Design review of a nanobody against a PaaI family thioesterase

The target was a PaaI family thioesterase from Bacillaceae, with this sequence: MGYSKKELLEKYTTFIQNATGEELEVLEHMLHGWEGKRTNQYGSYIGSWLQADRQWVDDQTYEVIIPLNKTFENPLEIVHGGVTATLLDTAMGGLANESAPDGHASVTMEMKINYLKPGKGSFLRSESIMLSKSRRTIVTEGKVYNDKDILIAHATATFYIIPIS

The binder was a nanobody that started as: QVQLQESGGGLVQPGGSLRLSCAASGSIDNSYRLGWYRQDPGKGRELVALILPGGGLVYAGSVKGRFTISRDNAKNTVYLEMSSLKPEDTAVYYCNAVRYLGRGRSDTFWGQGTQVTVSS

The two are predicted to dock like this:
Amino acid sequence: MGYSKKELLEKYTTFIQNATGEELEVLEHMLHGWEGKRTNQYGSYIGSWLQADRQWVDDQTYEVIIPLNKTFENPLEIVHGGVTATLLDTAMGGLANESAPDGHASVTMEMKINYLKPGKGSFLRSESIMLSKSRRTIVTEGKVYNDKDILIAHATATFYIIPIS
Amino acid sequence: QVQLQESGGGLVQPGGSLRLSCAASGSIDNSYRLGWYRQDPGKGRELVALILPGGGLVYAGSVKGRFTISRDNAKNTVYLEMSSLKPEDTAVYYCNAVRYLGRGRSDTFWGQGTQVTVSS
């Protein structure tokens, strides 16, 4: 058993009353994401934390954009490599999942990432493409750009196609 | 079906301001990602600003702090307020609306573009 609703409200009230501007921005980001999870805009709490926006920019290229905030930063105030990895897995995995046949899903088998430059700016933008699709596997390539369109990371990943039964 | 028409481009001196408008035919609800892109001669289209379906705002690093994207749902219109304009902002500006459909598809709509020229 954690805090009661009343206790949690009291703790949040105290935290906000003493919060810095940076802490308020972090709270705003998290609350916005949780509201999106509540309304099914995001399917998971990881997704609500990333606030990932996805689209097909053409018939081959899957784009995922995440607005950046302080919860993504390492102590050097650059995007944590794990956040970049989560973006890449989400983007390449989303592409793979949408490329799987009806009644099937894809699961990550492996992913290799090259971190090329520090992640900074107001957002990261990924582009993913399918390199190969066999009966049971999908191989993808993903690239991450910062808000000045500078390539900051490159990855490949392999996904298994599995039935949903 | 959505059709987009930009207006408000023109010639402006460095340091000046412009407001671009994008009128949509048909209703644009909160499920659309709305945005502005720009294209220099000889280059591909560059993202300038977005309103994400969740309401989050995204700006290219080169325009952050100088440009503001907004929408007016009653007028079915998206705006780009541009201030402190520089010669490197010279481009054709395109309005964009995207609705993610899944299953390998998005509905994507582009305007015809409006020229912005920043020079003395």

The site centred on the target's strand from Asp53 to Trp56, together with Tyr62, Glu63, Ile65, Pro67 and Phe123. It also took in helix residues His32 and Glu98 and loop residues such as Asp102, Ser122 and Asp147. Numbering is sequential along each chain and follows no antibody scheme. All structures and binding outcomes here were computed, and none came from an assay.

In the first trial, the prediction was that Gly102Ser, in CDR3, may render the binder far less potent at binding than the starting design. The glycine had only grazed target Glu98, and the serine found no lasting partner. The binder shifted, losing the Arg33 salt bridge to target Asp53, the Tyr59 backbone hydrogen bond to target Ser122 and the packing of Tyr100 against target Gln55. Such scattered losses suggested an altered loop shape.

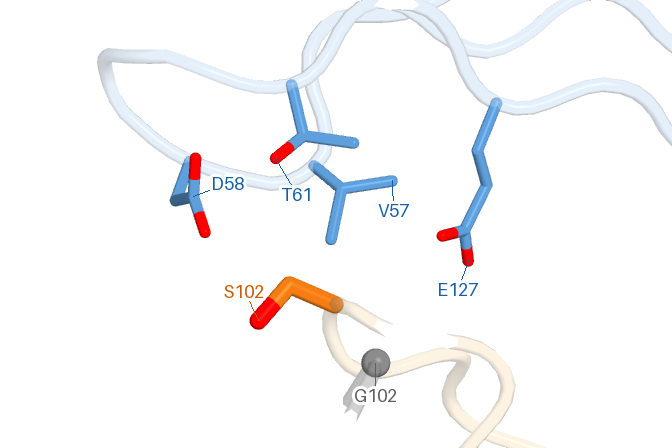
Gly102Ser, with the old binder laid onto the new pose, showing the old residue in gray, the new in orange and target Val57, Asp58, Thr61 and Glu127 in blue. Throughout, dashed lines are the polar contacts of just the one model drawn; the text counts only contacts that most of the models share.

With Gly54Gln in CDR2, predicted binding went down sharply. The glycine's backbone had hydrogen-bonded to target His32, and the variant could not be placed reliably on the target. Glutamine has the same backbone groups, so the difficulty may have been a lack of room or a turn that only glycine adopts easily.

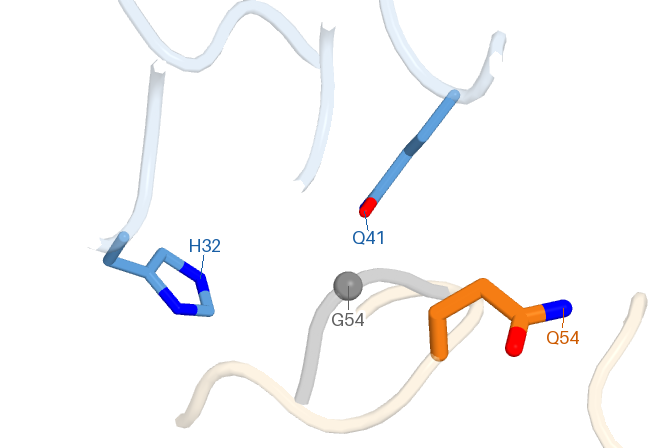
Gly54Gln, shown with target His32 and Gln41.

Where Arg33Lys was made in CDR1, modelled affinity fell steeply. The arginine had formed salt bridges with target Asp53 and Glu63 while resting against Gln55. Lysine kept the charge but gave no dependable pose, which suggested that the reach and broad guanidinium group of arginine mattered for spanning those carboxylates.

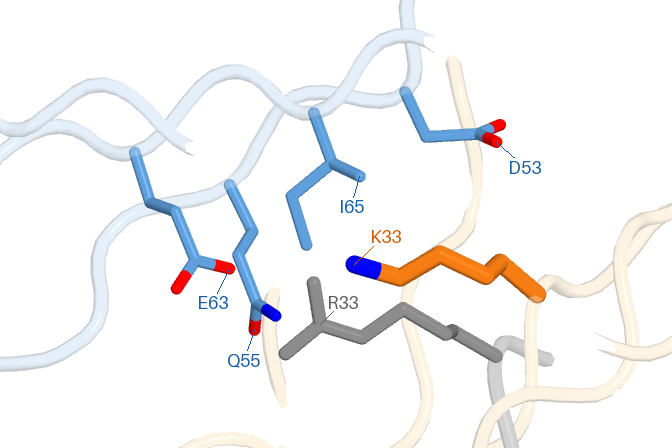
Arg33Lys, shown with target Asp53, Gln55, Glu63 and Ile65.

The Gly102Leu variant was predicted to be a far worse binder than the running best, still the starting design. A bulky hydrophobic side chain replaced a glycine that only brushed target Glu98, and no convincing complex emerged. That faint original contact did not explain so large a loss.

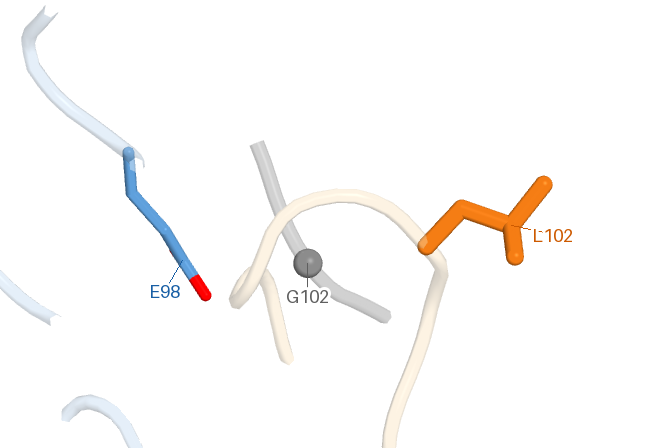
Gly102Leu laid onto the earlier design's pose, with target Glu98.

Arg33Asn was flagged for a large predicted affinity loss. Asparagine is short and neutral, so it could not reproduce the salt bridges to target Asp53 and Glu63, and the binder's placement became uncertain. As with lysine, the likely cost was a poorer match to this acidic patch.

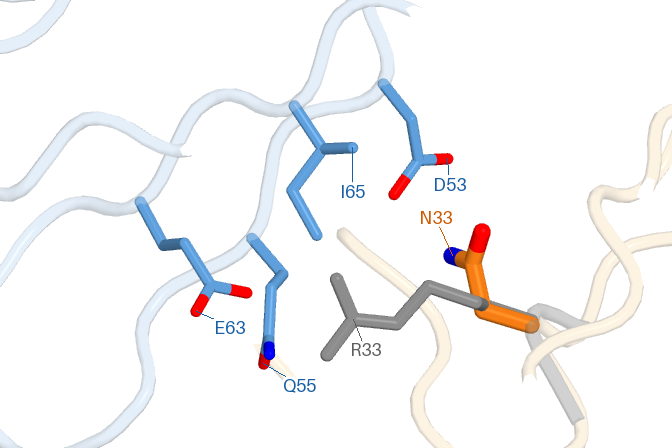
Arg33Asn laid onto the earlier design's pose, with target Asp53, Gln55, Glu63 and Ile65.

Modelling indicated that Val98Phe, in CDR3, may make the binder much less potent than the running best. Phenylalanine lay against target Gln55 as valine had, and binder Pro53 gained contact with target Asp53. However, binder Arg33 came away from Gln55, and binder Ser106 lost its hydrogen bond to the backbone of target Trp56. The larger ring probably crowded its neighbours.

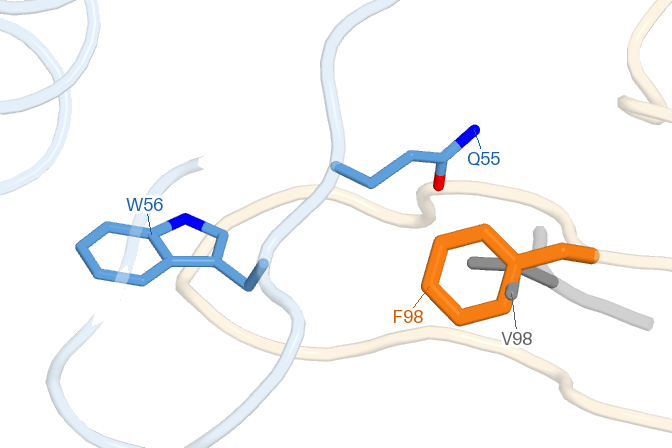
Val98Phe, shown with target Gln55 and Trp56.

When Tyr100Gly was made in CDR3, computed binding dropped a long way. The tyrosine had packed against target Arg54, Gln55 and Glu98 and hydrogen-bonded to Glu98. Without it there was no reliable pose, plausibly because glycine removed both a broad packing surface and a polar anchor while loosening the loop.

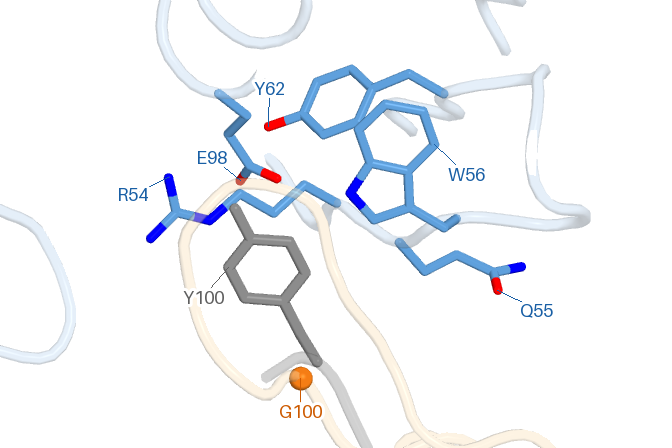
Tyr100Gly laid onto the earlier design's pose, with target Arg54, Gln55, Trp56, Tyr62 and Glu98.

With Arg103Gly, also in CDR3, predicted affinity fell heavily. The arginine had made a salt bridge to target Asp102 and a backbone hydrogen bond to target Glu98. The variant had no well-defined placement. Glycine could in principle keep the backbone bond, so the missing charge pair or the added flexibility was the likelier cause.

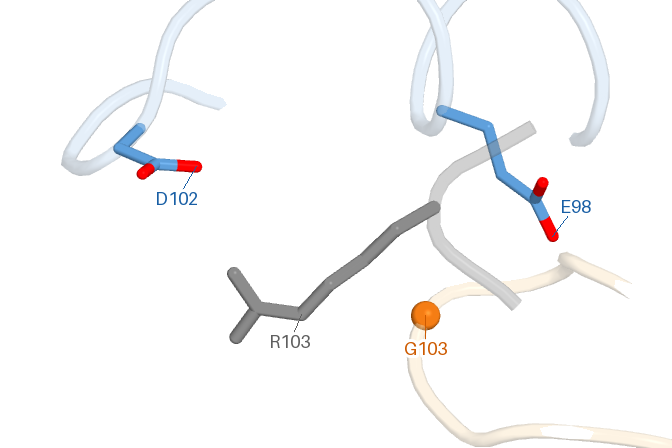
Arg103Gly laid onto the earlier design's pose, with target Glu98 and Asp102.

The CDR3 variant Ser106Gly was modelled as a much poorer binder than the running best. The serine's hydrogen bond to the backbone of target Trp56 disappeared, and glycine made no consistent contact in its place. The backbone bond between framework Gly61 and target Asp147 also went. The serine side chain appeared to help fasten the loop to the target's strand.

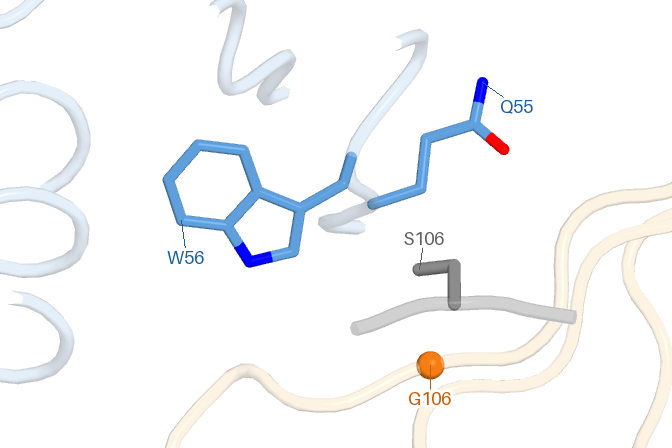
Ser106Gly, shown with target Gln55 and Trp56.

Ser106Asn was flagged for a predicted affinity gain. Asparagine kept the hydrogen bond to the backbone of target Trp56. Binder Tyr100 gained packing and a hydrogen bond with target Tyr62, and binder Pro53 settled against target Asp53. In exchange, binder Val98 and Tyr100 stopped packing against target Gln55 and Glu98, respectively. The longer polar side chain may have held the same anchor while letting the loop sit more favourably. This design became the running best, and Asn106 was carried forward.

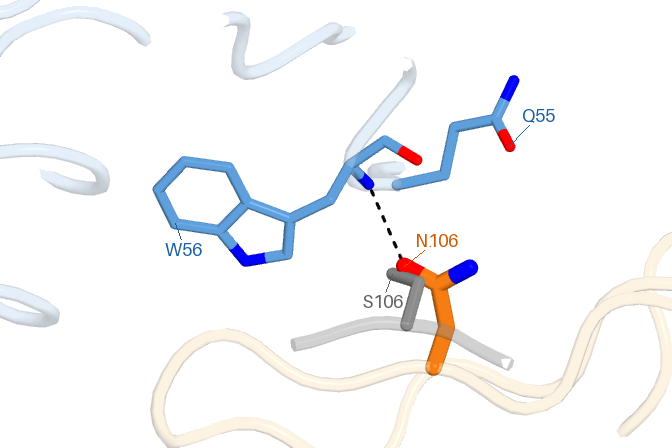
Ser106Asn, shown with target Gln55 and Trp56.

Tried again, now alongside Asn106, Arg33Asn was predicted to leave the binder less potent than the running best. Asn33 touched and hydrogen-bonded to target Asp53, while binder Val98 and Asn106 picked up packing against target Gln55. The salt bridges to target Asp53 and Glu63 were gone, however, and neutral contacts apparently did not make up for them. Arg33 was kept.

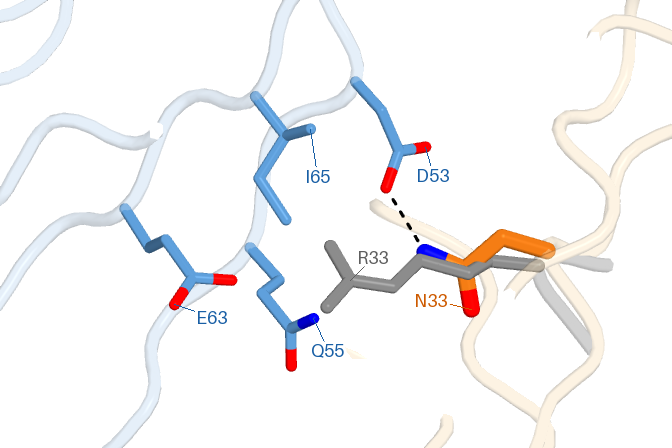
Arg33Asn, shown with target Asp53, Gln55, Glu63 and Ile65.

With Gly102Thr, predicted binding stayed about where it was. Threonine packed against target Glu98, which glycine had hardly reached, and binder Tyr100 and Asn106 gained packing with target Trp56. Hydrogen bonds were lost from binder Tyr100 to target Tyr62 and from the backbone of binder Gly104 to Glu98, so gains and losses may have cancelled. Serine and leucine had been tried before Asn106 was present, leaving it unclear whether the tolerance came from threonine or from the altered loop. The change was not kept.

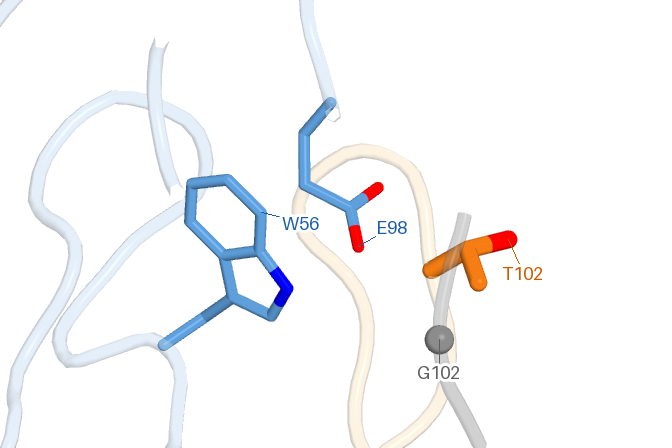
Gly102Thr, shown with target Trp56 and Glu98.

Where Gly104Lys was made in CDR3, modelled affinity was roughly preserved. Lysine retained the backbone hydrogen bond to target Glu98 and added packing against target Trp56, Glu98 and Ser99, and binder Tyr100 regained its packing with Glu98. Binder Arg103 lost its salt bridge to target Asp102, which may have offset the extra contact. The running best stayed as it was.

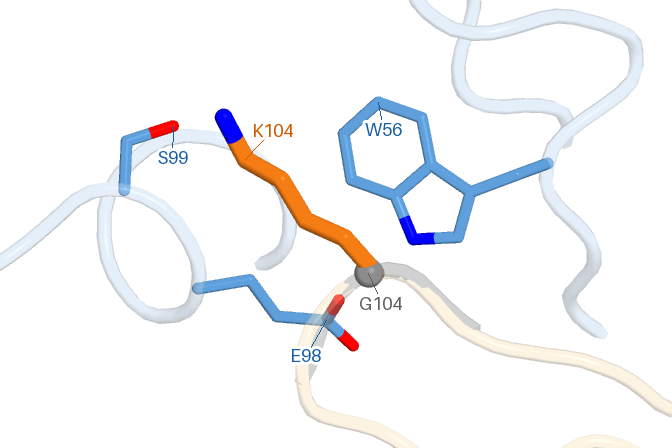
Gly104Lys, shown with target Trp56, Glu98 and Ser99.

The Asn106Leu variant was computed to be a far worse binder than the running best. Leucine is close to asparagine in size, but its side chain cannot hydrogen-bond to the backbone of target Trp56, and it lay against target Arg54 instead. The binder moved, separating its Pro53 from target Asp53 and breaking the hydrogen bonds from its Tyr59 backbone to target Ser122 and from its Tyr100 to target Tyr62. Together with the glycine result, this pointed to a need for a hydrogen-bonding side chain here, and Asn106 remained.

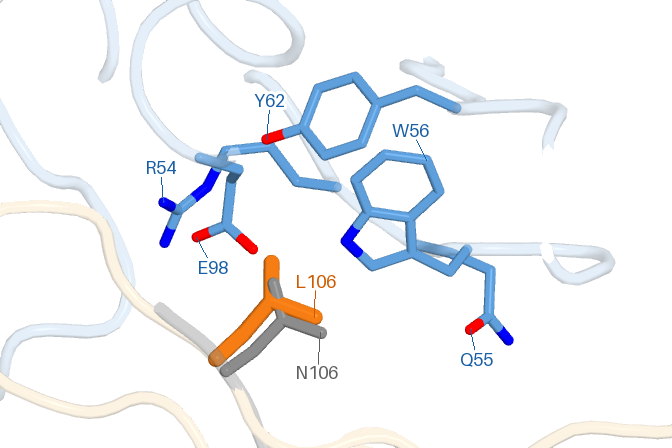
Asn106Leu, with the old binder laid onto the new pose and target Arg54, Gln55, Trp56, Tyr62 and Glu98 drawn.

Pro53Arg, in CDR2, was flagged for a predicted gain in affinity. Proline had simply rested against target Asp53. Arginine kept that packing, added a salt bridge and a backbone hydrogen bond to the same aspartate, and hydrogen-bonded to target Gln55 and the backbone of target Arg54. Binder Leu52, Val58 and Tyr100 gained packing against target Ile65, Pro67 and Trp56, respectively, although the hydrogen bonds from binder Tyr100 to target Tyr62 and from binder Gly104 to target Glu98 were lost. A long, positively charged hydrogen-bond donor seemed well suited to a strand offering a carboxylate, an amide and exposed backbone. The change was kept.

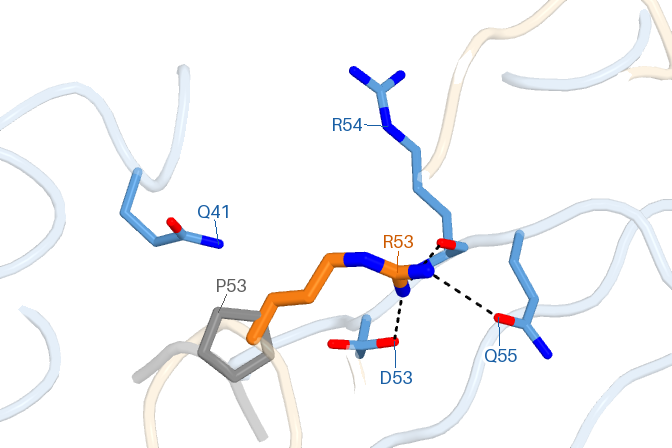
Pro53Arg, shown with target Gln41, Asp53, Arg54 and Gln55.

The best design overall carried Ser106Asn and Pro53Arg. It had a confidently modelled interface and was predicted to bind far better than the starting design. Its sequence was: QVQLQESGGGLVQPGGSLRLSCAASGSIDNSYRLGWYRQDPGKGRELVALILRGGGLVYAGSVKGRFTISRDNAKNTVYLEMSSLKPEDTAVYYCNAVRYLGRGRNDTFWGQGTQVTVSS

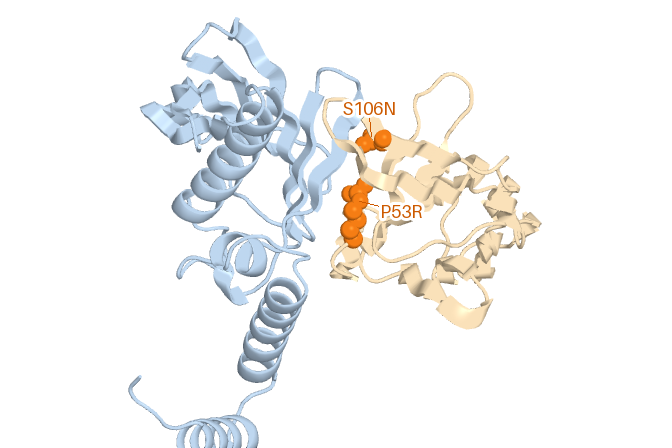
The whole final complex, with the target in pale blue, the binder in pale orange and the side chains changed by Pro53Arg and Ser106Asn as orange spheres.

The predictions favoured arginines at binder positions 33 and 53 for the acidic patch around target Asp53 and Glu63, and another at 103 facing target Glu98 and Asp102. In CDR3 they also favoured tyrosine at 100, lying along target Arg54 to Trp56, and a polar side chain at 106 that bonds to the Trp56 backbone, with asparagine ahead of serine. Binder Leu47, Leu52 and Val58 covered the hydrophobic patch of target Ile65, Pro67 and Phe123, though no trial tested them.

The predictions argued against lysine or asparagine at binder position 33, glutamine in place of Gly54, phenylalanine in place of the compact Val98, glycine at 100, 103 or 106, and leucine at 106. Glycine remained a sound choice at binder positions 102 and 104: serine and leucine at 102 were costly in the starting design, and the extra packing from Thr102 or Lys104 came with lost polar contacts and no clear predicted gain.